A tryptophan on a strand of the target offers its broad aromatic ring to the binder, in a site that mixes nonpolar side chains with charged ones. The target is an internalin Ig-like inter-repeat region domain-containing protein from Bacillaceae, and the binder is a 79-residue minibinder.

Target sequence: MNGTPIQLKHVTEIRDGARKEIVVIEANGLYYLKGDATYVTFEEMYEGETIKNVVKIANDEVVVLRSGAISMRHTFRKQSETIGTYESPMARWEMKTKTEQVLYQYNEKAKKGKLFFSYILHLSGKHVGRHAVTMSFKEAKK

Starting binder sequence: NNEKGRKRVQTEEEAKRLYEVVDELVEKAREKGVIEEEAEKLKRRLLRLAFKQGEFGSIIILYVIAEIAVEEILEAQAQ

Modelled complex:
């Protein structure tokens, strides 16, 4: 299924007590609808390695699939604790998330979408912090 | 129009900070009893994560991953 080309900005704020970090990814990608779900896909390329991302948005859930240099599939379900795995060639970690909010809006006139979700993360039982993710995208000009 | 995404932007200052953090984490591992062979493996793994694995370039996440790895290494060394 062909998708609509988009430009996106993916911002993750990670907070652990007084410590705060912000990770920003800007990418080109694809946007498409399948059934009742919205799909956003994009690739990250860092120092010659590619990570493909698929973000599925539906029913107060966000499913994130990352593949390539790393492998990850995780469901973030509003007001729920979910468990997944994060895997690289060198290590595998259990991801446990307690998701607080999932908010998604798409403006048909502006051809822009915005996804926000937040969660508390533990990796293999160790507390990492609160993550607040904002992914915004707009139709790419031709 | 390029269909591939662009790399996450990192400055030279951010890269230096990540190298310093990794070096500090590996030295702390040695202080806890991780043997040199395992410390060097840990260093390579942390550097790969810091620069090649998206959000794992976060110092907060690197600290947690290093803690997990050191515990695993020390357990293996103790049998």
């Amino acid at each position: 299924m062909n998708g609509t080309p988009i430009q996106l900005k993916h911002v993750t704020e990670i907070r652990d007590g007084a410590r705060k970090e912000i990770v920003v990814i800007e990418a080109n990608g694809l946007y498409y609808l399948k059934g009742d779900a919205t799909y956003v896909t994009f690739e990250e390329m860092y120092e010659g390695e590619t990570i493909k991302n698929v973000v599925k948005i539906a029913n107060d859930e966000v499913v994130v699939l990352r593949s390539g240099a790393i492998s990850m599939r995780h469901t973030f379900r509003k007001q729920s604790e979910t468990i997944g795995t994060y895997e690289s060639p060198m290590a595998r970690w259990e991801m446990k998330t307690k998701t607080e909010q999932v908010l998604y809006q798409y403006n048909e006139k502006a051809k822009k979408g915005k996804l926000f979700f937040s969660y508390i993360l533990h990796l293999s039982g160790k507390h990492v912090g609160r993550h607040a993710v904002t992914m915004s995208f707009k139709e790419a000009k031709k | 129009n390029n269909e591939k995404g662009r790399k996450r932007v990192q400055t030279e200052e951010e890269a230096k900070r990540l190298y310093e953090v990794v070096d500090e984490l590996v030295e702390k591992a040695r202080e806890k009893g991780v043997i040199e062979e395992e410390a060097e493996k840990l260093k390579r793994r942390l550097l790969r994560l810091a620069f090649k694995q998206g959000e794992f370039g976060s110092i907060i996440i690197l600290y947690v991953i290093a803690e997990i790895a050191v515990e695993e290494i020390l357990e293996a060394q103790a049998q």

All structures here are computed, and every outcome is a prediction from a modeled interface score, not a measurement. Each round mutates the parent, meaning the best design so far.

Round 1. Binder Arg45, in helix 2, rests against target Met90. What does R45F do?

Result: The mutant outperforms the start in silico and becomes the parent. Phe45 keeps the contact with target Met90 and adds Ser88 and Trp93. An aromatic ring probably suits this largely nonpolar patch better than a charged group does.

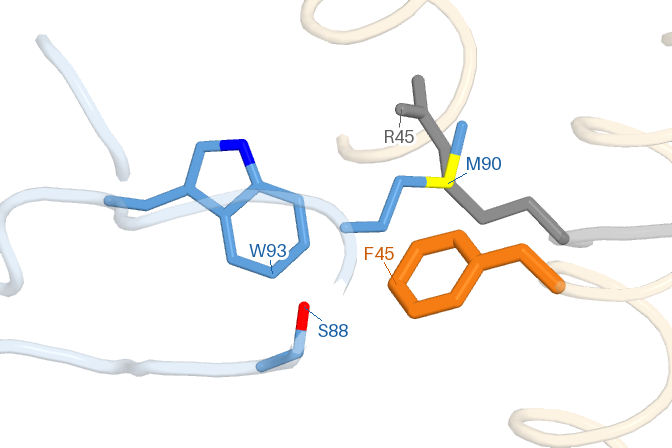
R45F, with the old side chain in gray, the new one in orange, and target Ser88, Met90 and Trp93 in blue. The close-ups each come from a single predicted structure, whose polar contacts are dashed; a bond that most other predictions lack is treated as absent in the text.

Round 2. What happens when F45Y adds a hydroxyl to that ring?

Result: The predicted effect is negative. Tyr45 still meets target Met90 and Trp93 but trades Ser88 for Ala91, and the binder shifts on the target. The hydroxyl may be hard to accommodate where phenylalanine sits.

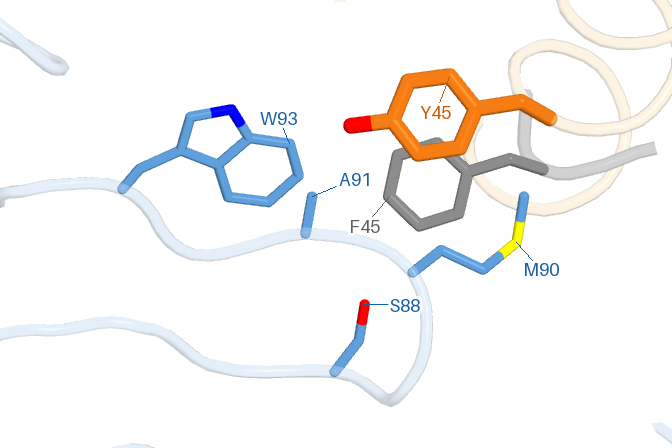
F45Y beside target Ser88, Met90, Ala91 and Trp93.

Round 3. How does I60W, early in helix 3, fare?

Result: It is inferior by the score. Binder Ile60 touches target Ile14, Asp16, Arg19, Glu21 and Val128, and its backbone hydrogen-bonds to Glu21. Tryptophan gains a bond to the Val128 backbone but loses Ile14, Asp16 and the Glu21 bond, suggesting that it is too bulky to sit the same way.

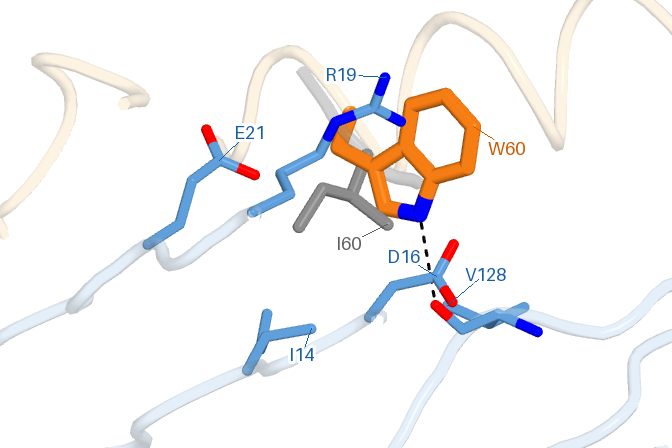
I60W with target Ile14, Asp16, Arg19, Glu21 and Val128.

Round 4. Binder Lys7 lies in the N-terminal loop. What comes of K7Y?

Result: The predicted effect is neutral, and the parent stays. Lysine only grazes target Ile25 and Glu26, and tyrosine does little more, brushing Val24 as well.

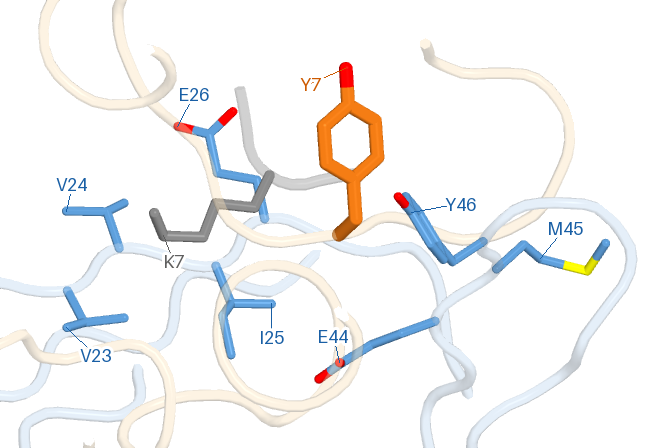
K7Y near target Val24, Ile25 and Glu26.

Round 5. What about a branched side chain there, K7I?

Result: It roughly ties with the parent in silico and is not kept. Ile7 forms a backbone-to-backbone hydrogen bond with target Glu26, while binder Gln53 loses bonds to the backbone of target Ala69 and Ile70. These changes may offset each other.

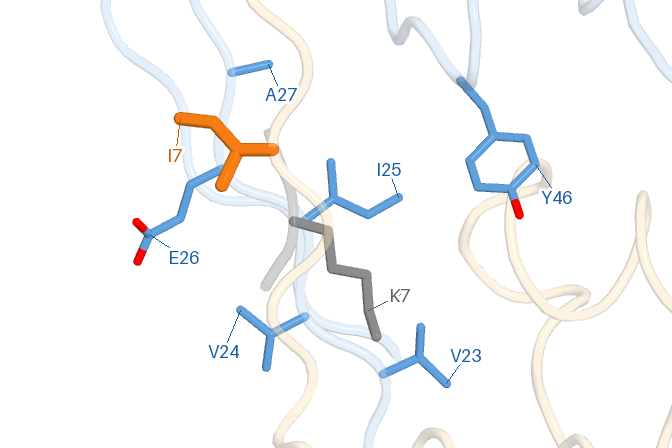
K7I near target Ile25, Glu26 and Ala27.

Round 6. E72Q removes a charge from helix 3. How does it compare?

Result: The mutant is superior by the score and is carried forward. Binder Glu72 hardly reaches target Ala91 and Trp93, whereas Gln72 lies against Ala91 and hydrogen-bonds to the Arg92 backbone. An amide can donate a hydrogen bond where a carboxylate cannot, which may explain the gain.

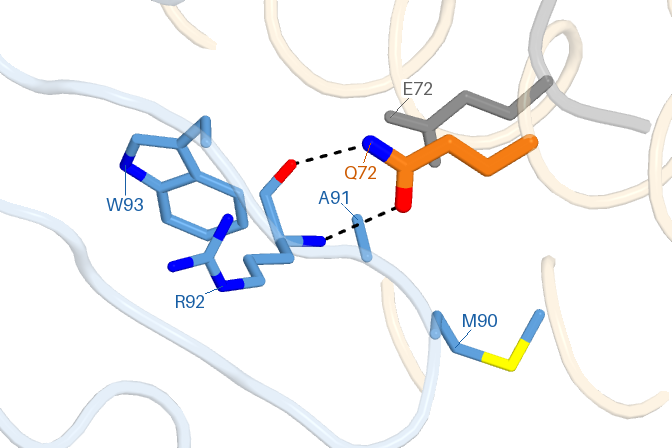
E72Q beside target Ala91, Arg92 and Trp93.

Round 7. What follows when Q72W puts a large ring at that position?

Result: The predicted effect is strongly negative. Trp72 retains target Ala91 and the Arg92 backbone bond, so local contacts do not explain the drop. Elsewhere some contacts form, while binder Arg8 loses target Tyr46 and binder Arg48 and Lys52 lose packing against target Glu49. The bulk may disturb the wider fit.

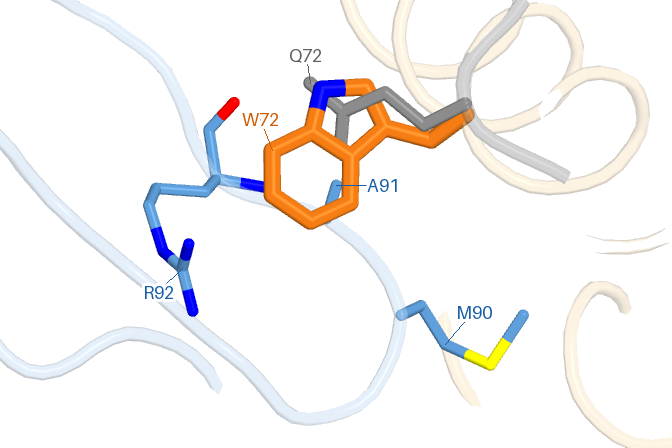
Q72W beside target Met90, Ala91 and Arg92.

Round 8. Back in helix 2, how does the small, polar substitution F45S do?

Result: It underperforms the parent in silico. Ser45 reaches only target Met90, giving up Ser88 and Trp93. Taken with arginine and tyrosine, this suggests that the patch prefers a large, wholly nonpolar side chain.

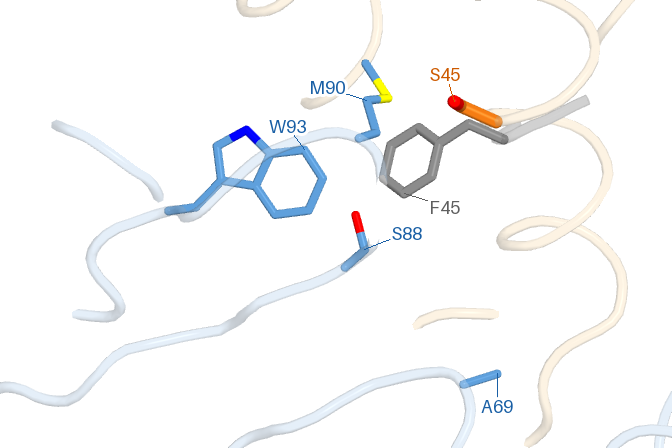
F45S with target Ser88, Met90 and Trp93.

Round 9. R6A shortens a side chain in the N-terminal loop. What is the effect?

Result: The mutant is far superior by the score and becomes the parent. Binder Arg6 contacts target Ile25, Ala27, Glu43 and Glu44 and pairs its backbone with that of Met45. Ala6 sits against target Phe42 and Glu44 and pairs with Glu43 instead, so the small side chain plausibly lets the loop settle differently along the strand. Binder Arg44 also gains a salt bridge to target Glu47.

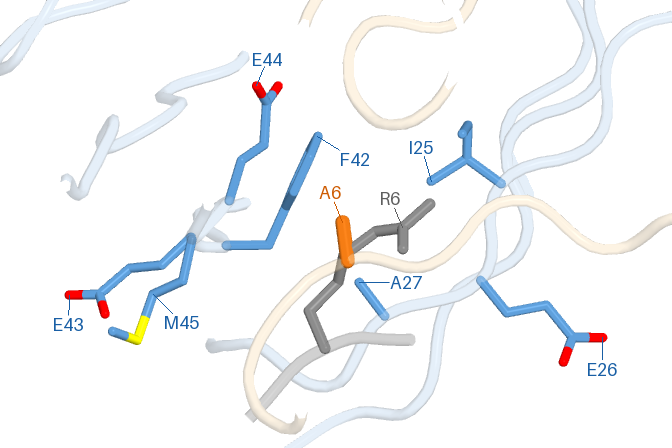
R6A among target Ile25, Ala27, Phe42, Glu43, Glu44 and Met45.

Round 10. What does E55P do in the loop between helices 2 and 3?

Result: Its predicted effect is negative. Proline still touches target Arg66 but cannot replace the salt bridge made by binder Glu55, and the bridge from binder Arg44 to target Glu47 also disappears. Lost charge pairing is a likely cause.

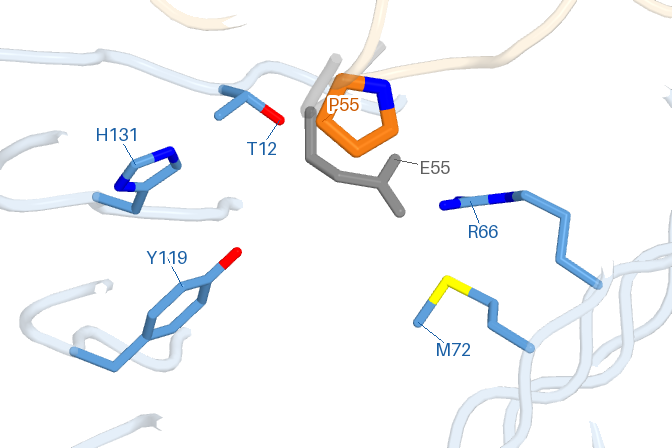
E55P with target Thr12, Arg66 and His131.

Round 11. A6G removes the binder's side chain at position 6. How does that fare?

Result: Glycine is inferior by the score. It makes backbone bonds to both target Glu43 and Met45 but loses the packing against Phe42 and Glu44. Alanine seems to offer a useful methyl group without arginine's bulk or glycine's flexibility.

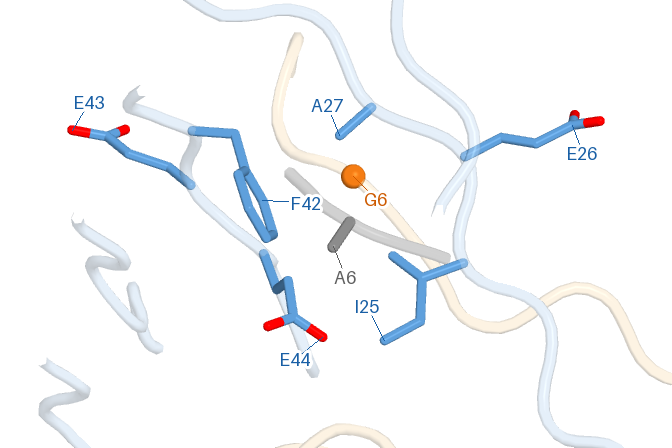
A6G beside target Phe42, Glu43 and Glu44.

Round 12. What happens with G54S, in the loop before helix 3?

Result: The score is essentially unchanged, and the parent stays. Binder Gly54 makes only glancing contact, while serine hydrogen-bonds to target His10 and leans on Ile25. Extra contacts need not bring a predicted gain.

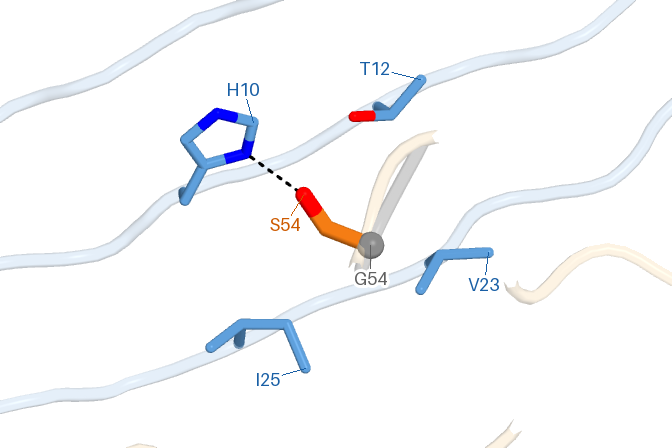
G54S with target His10, Thr12, Val23 and Ile25.

Round 13. How does K52V, in helix 2, compare?

Result: It performs about as well in silico and is not adopted. Valine keeps lysine's contacts with target Glu44 and Tyr46 and replaces a hydrogen bond to the Met45 backbone with packing against that residue, apparently an even trade.

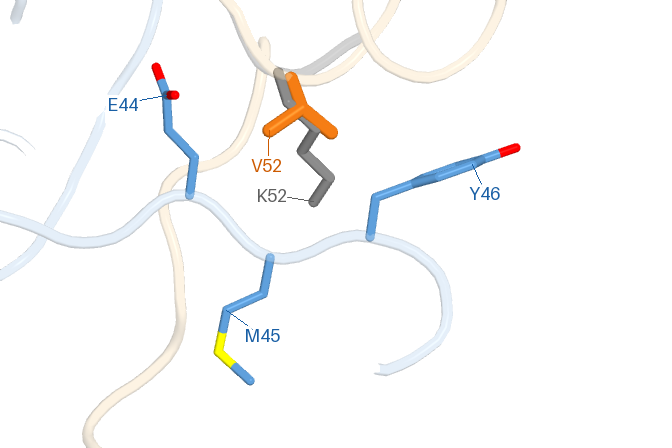
K52V beside target Glu44, Met45 and Tyr46.

Round 14. R8M takes a charge out of the N-terminal loop. What follows?

Result: The mutant underperforms in silico. Binder Arg8 lies across target Val23 and Ile25, which methionine merely skims, and the salt bridge from binder Arg44 to target Glu47 is lost. A more hydrophobic residue does not necessarily pack better on a hydrophobic surface.

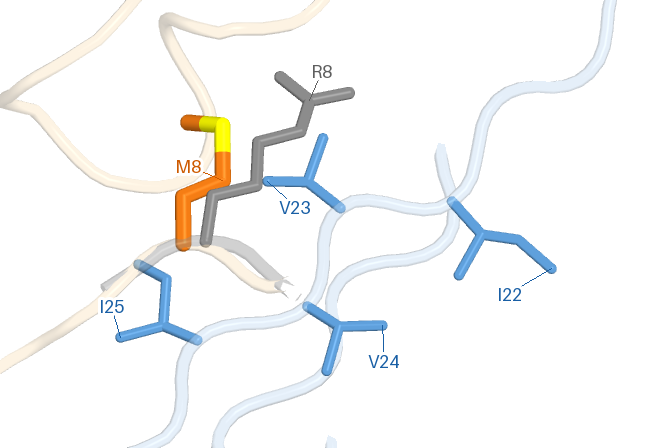
R8M near target Val23, Val24 and Ile25.

Round 15. Q72N shortens the helix 3 amide side chain by one carbon. How does it do?

Result: The predicted effect is negative. Asn72 loses the bond to the backbone of target Arg92 and scarcely meets Ala91. This position appears to need glutamine's reach as well as its chemistry.

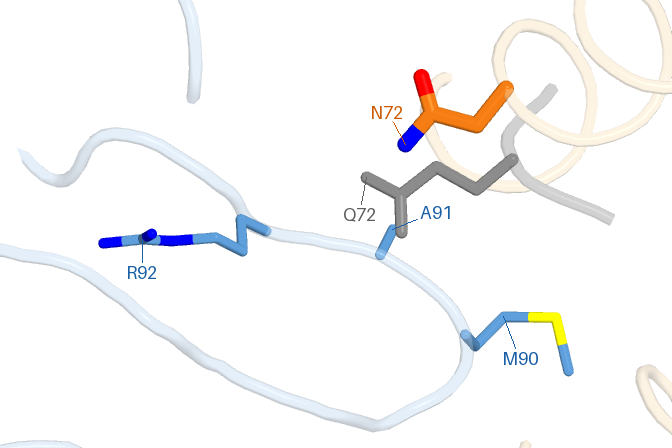
Q72N beside target Met90, Ala91 and Arg92.

Round 16. What comes of I59K, at the start of helix 3?

Result: It is about level by the score, so the parent is retained. Lys59 keeps the backbone hydrogen bond to target Glu21 and adds packing and a salt bridge with it. The cost of stripping water from both charges may cancel the benefit.

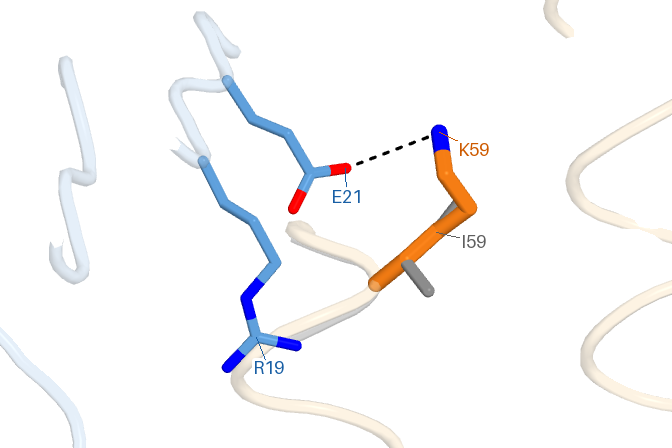
I59K with target Arg19 and Glu21.

Round 17. R48Y+I61T changes helices 2 and 3 together. How does the pair fare?

Result: The double mutant outperforms the parent in silico and replaces it. Binder Arg48 touches target Tyr46 and Ile51 and forms a salt bridge with Glu49, whereas tyrosine hydrogen-bonds to target Glu44 and nestles against Glu44, Tyr46 and Ile70. Binder Thr61 keeps isoleucine's contact with target Val128 but loses His131. Neither mutation is tested alone, so the credit cannot be divided.

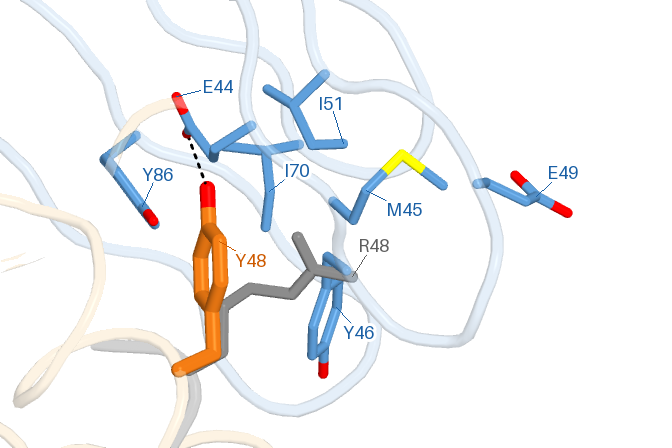
R48Y among target Glu44, Tyr46, Glu49, Ile51 and Ile70.

The best design overall is R6A+R45F+R48Y+I61T+E72Q. It is far superior to the start by the score, and its interface is predicted with confidence.

Final binder sequence: NNEKGAKRVQTEEEAKRLYEVVDELVEKAREKGVIEEEAEKLKRFLLYLAFKQGEFGSIITLYVIAEIAVEQILEAQAQ

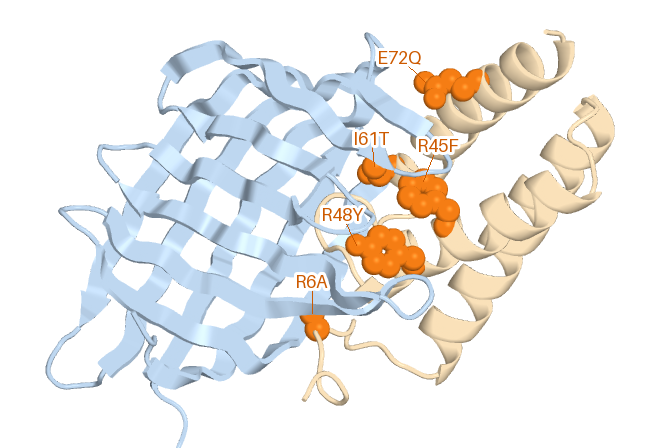
The whole final complex, with the target in pale blue, the binder in pale orange and side chains that differ from the start as orange spheres.

The predictions favor a binder that covers target Trp93 and its neighbors with nonpolar side chains: phenylalanine at binder position 45, alongside Phe56, Ile65 and Ile68. Nearby, they favor glutamine at position 72 to reach the backbone of target Arg92. The binder's N-terminal loop pairs with target strands through its backbone and does best with alanine at 6 and arginine at 8. Binder Glu55 supplies the charge for target Arg66, and binder Ile60 fits beside target Glu21 and Val128. Binder Tyr48 and Thr61 are favored as a pair, while positions 7, 52, 54 and 59 tolerate the mutations tried.

In the binder, the predictions argue against tryptophan at 60 or 72, a shorter or acidic side chain at 72, polar groups at 45, arginine or glycine at 6, methionine at 8 and proline at 55.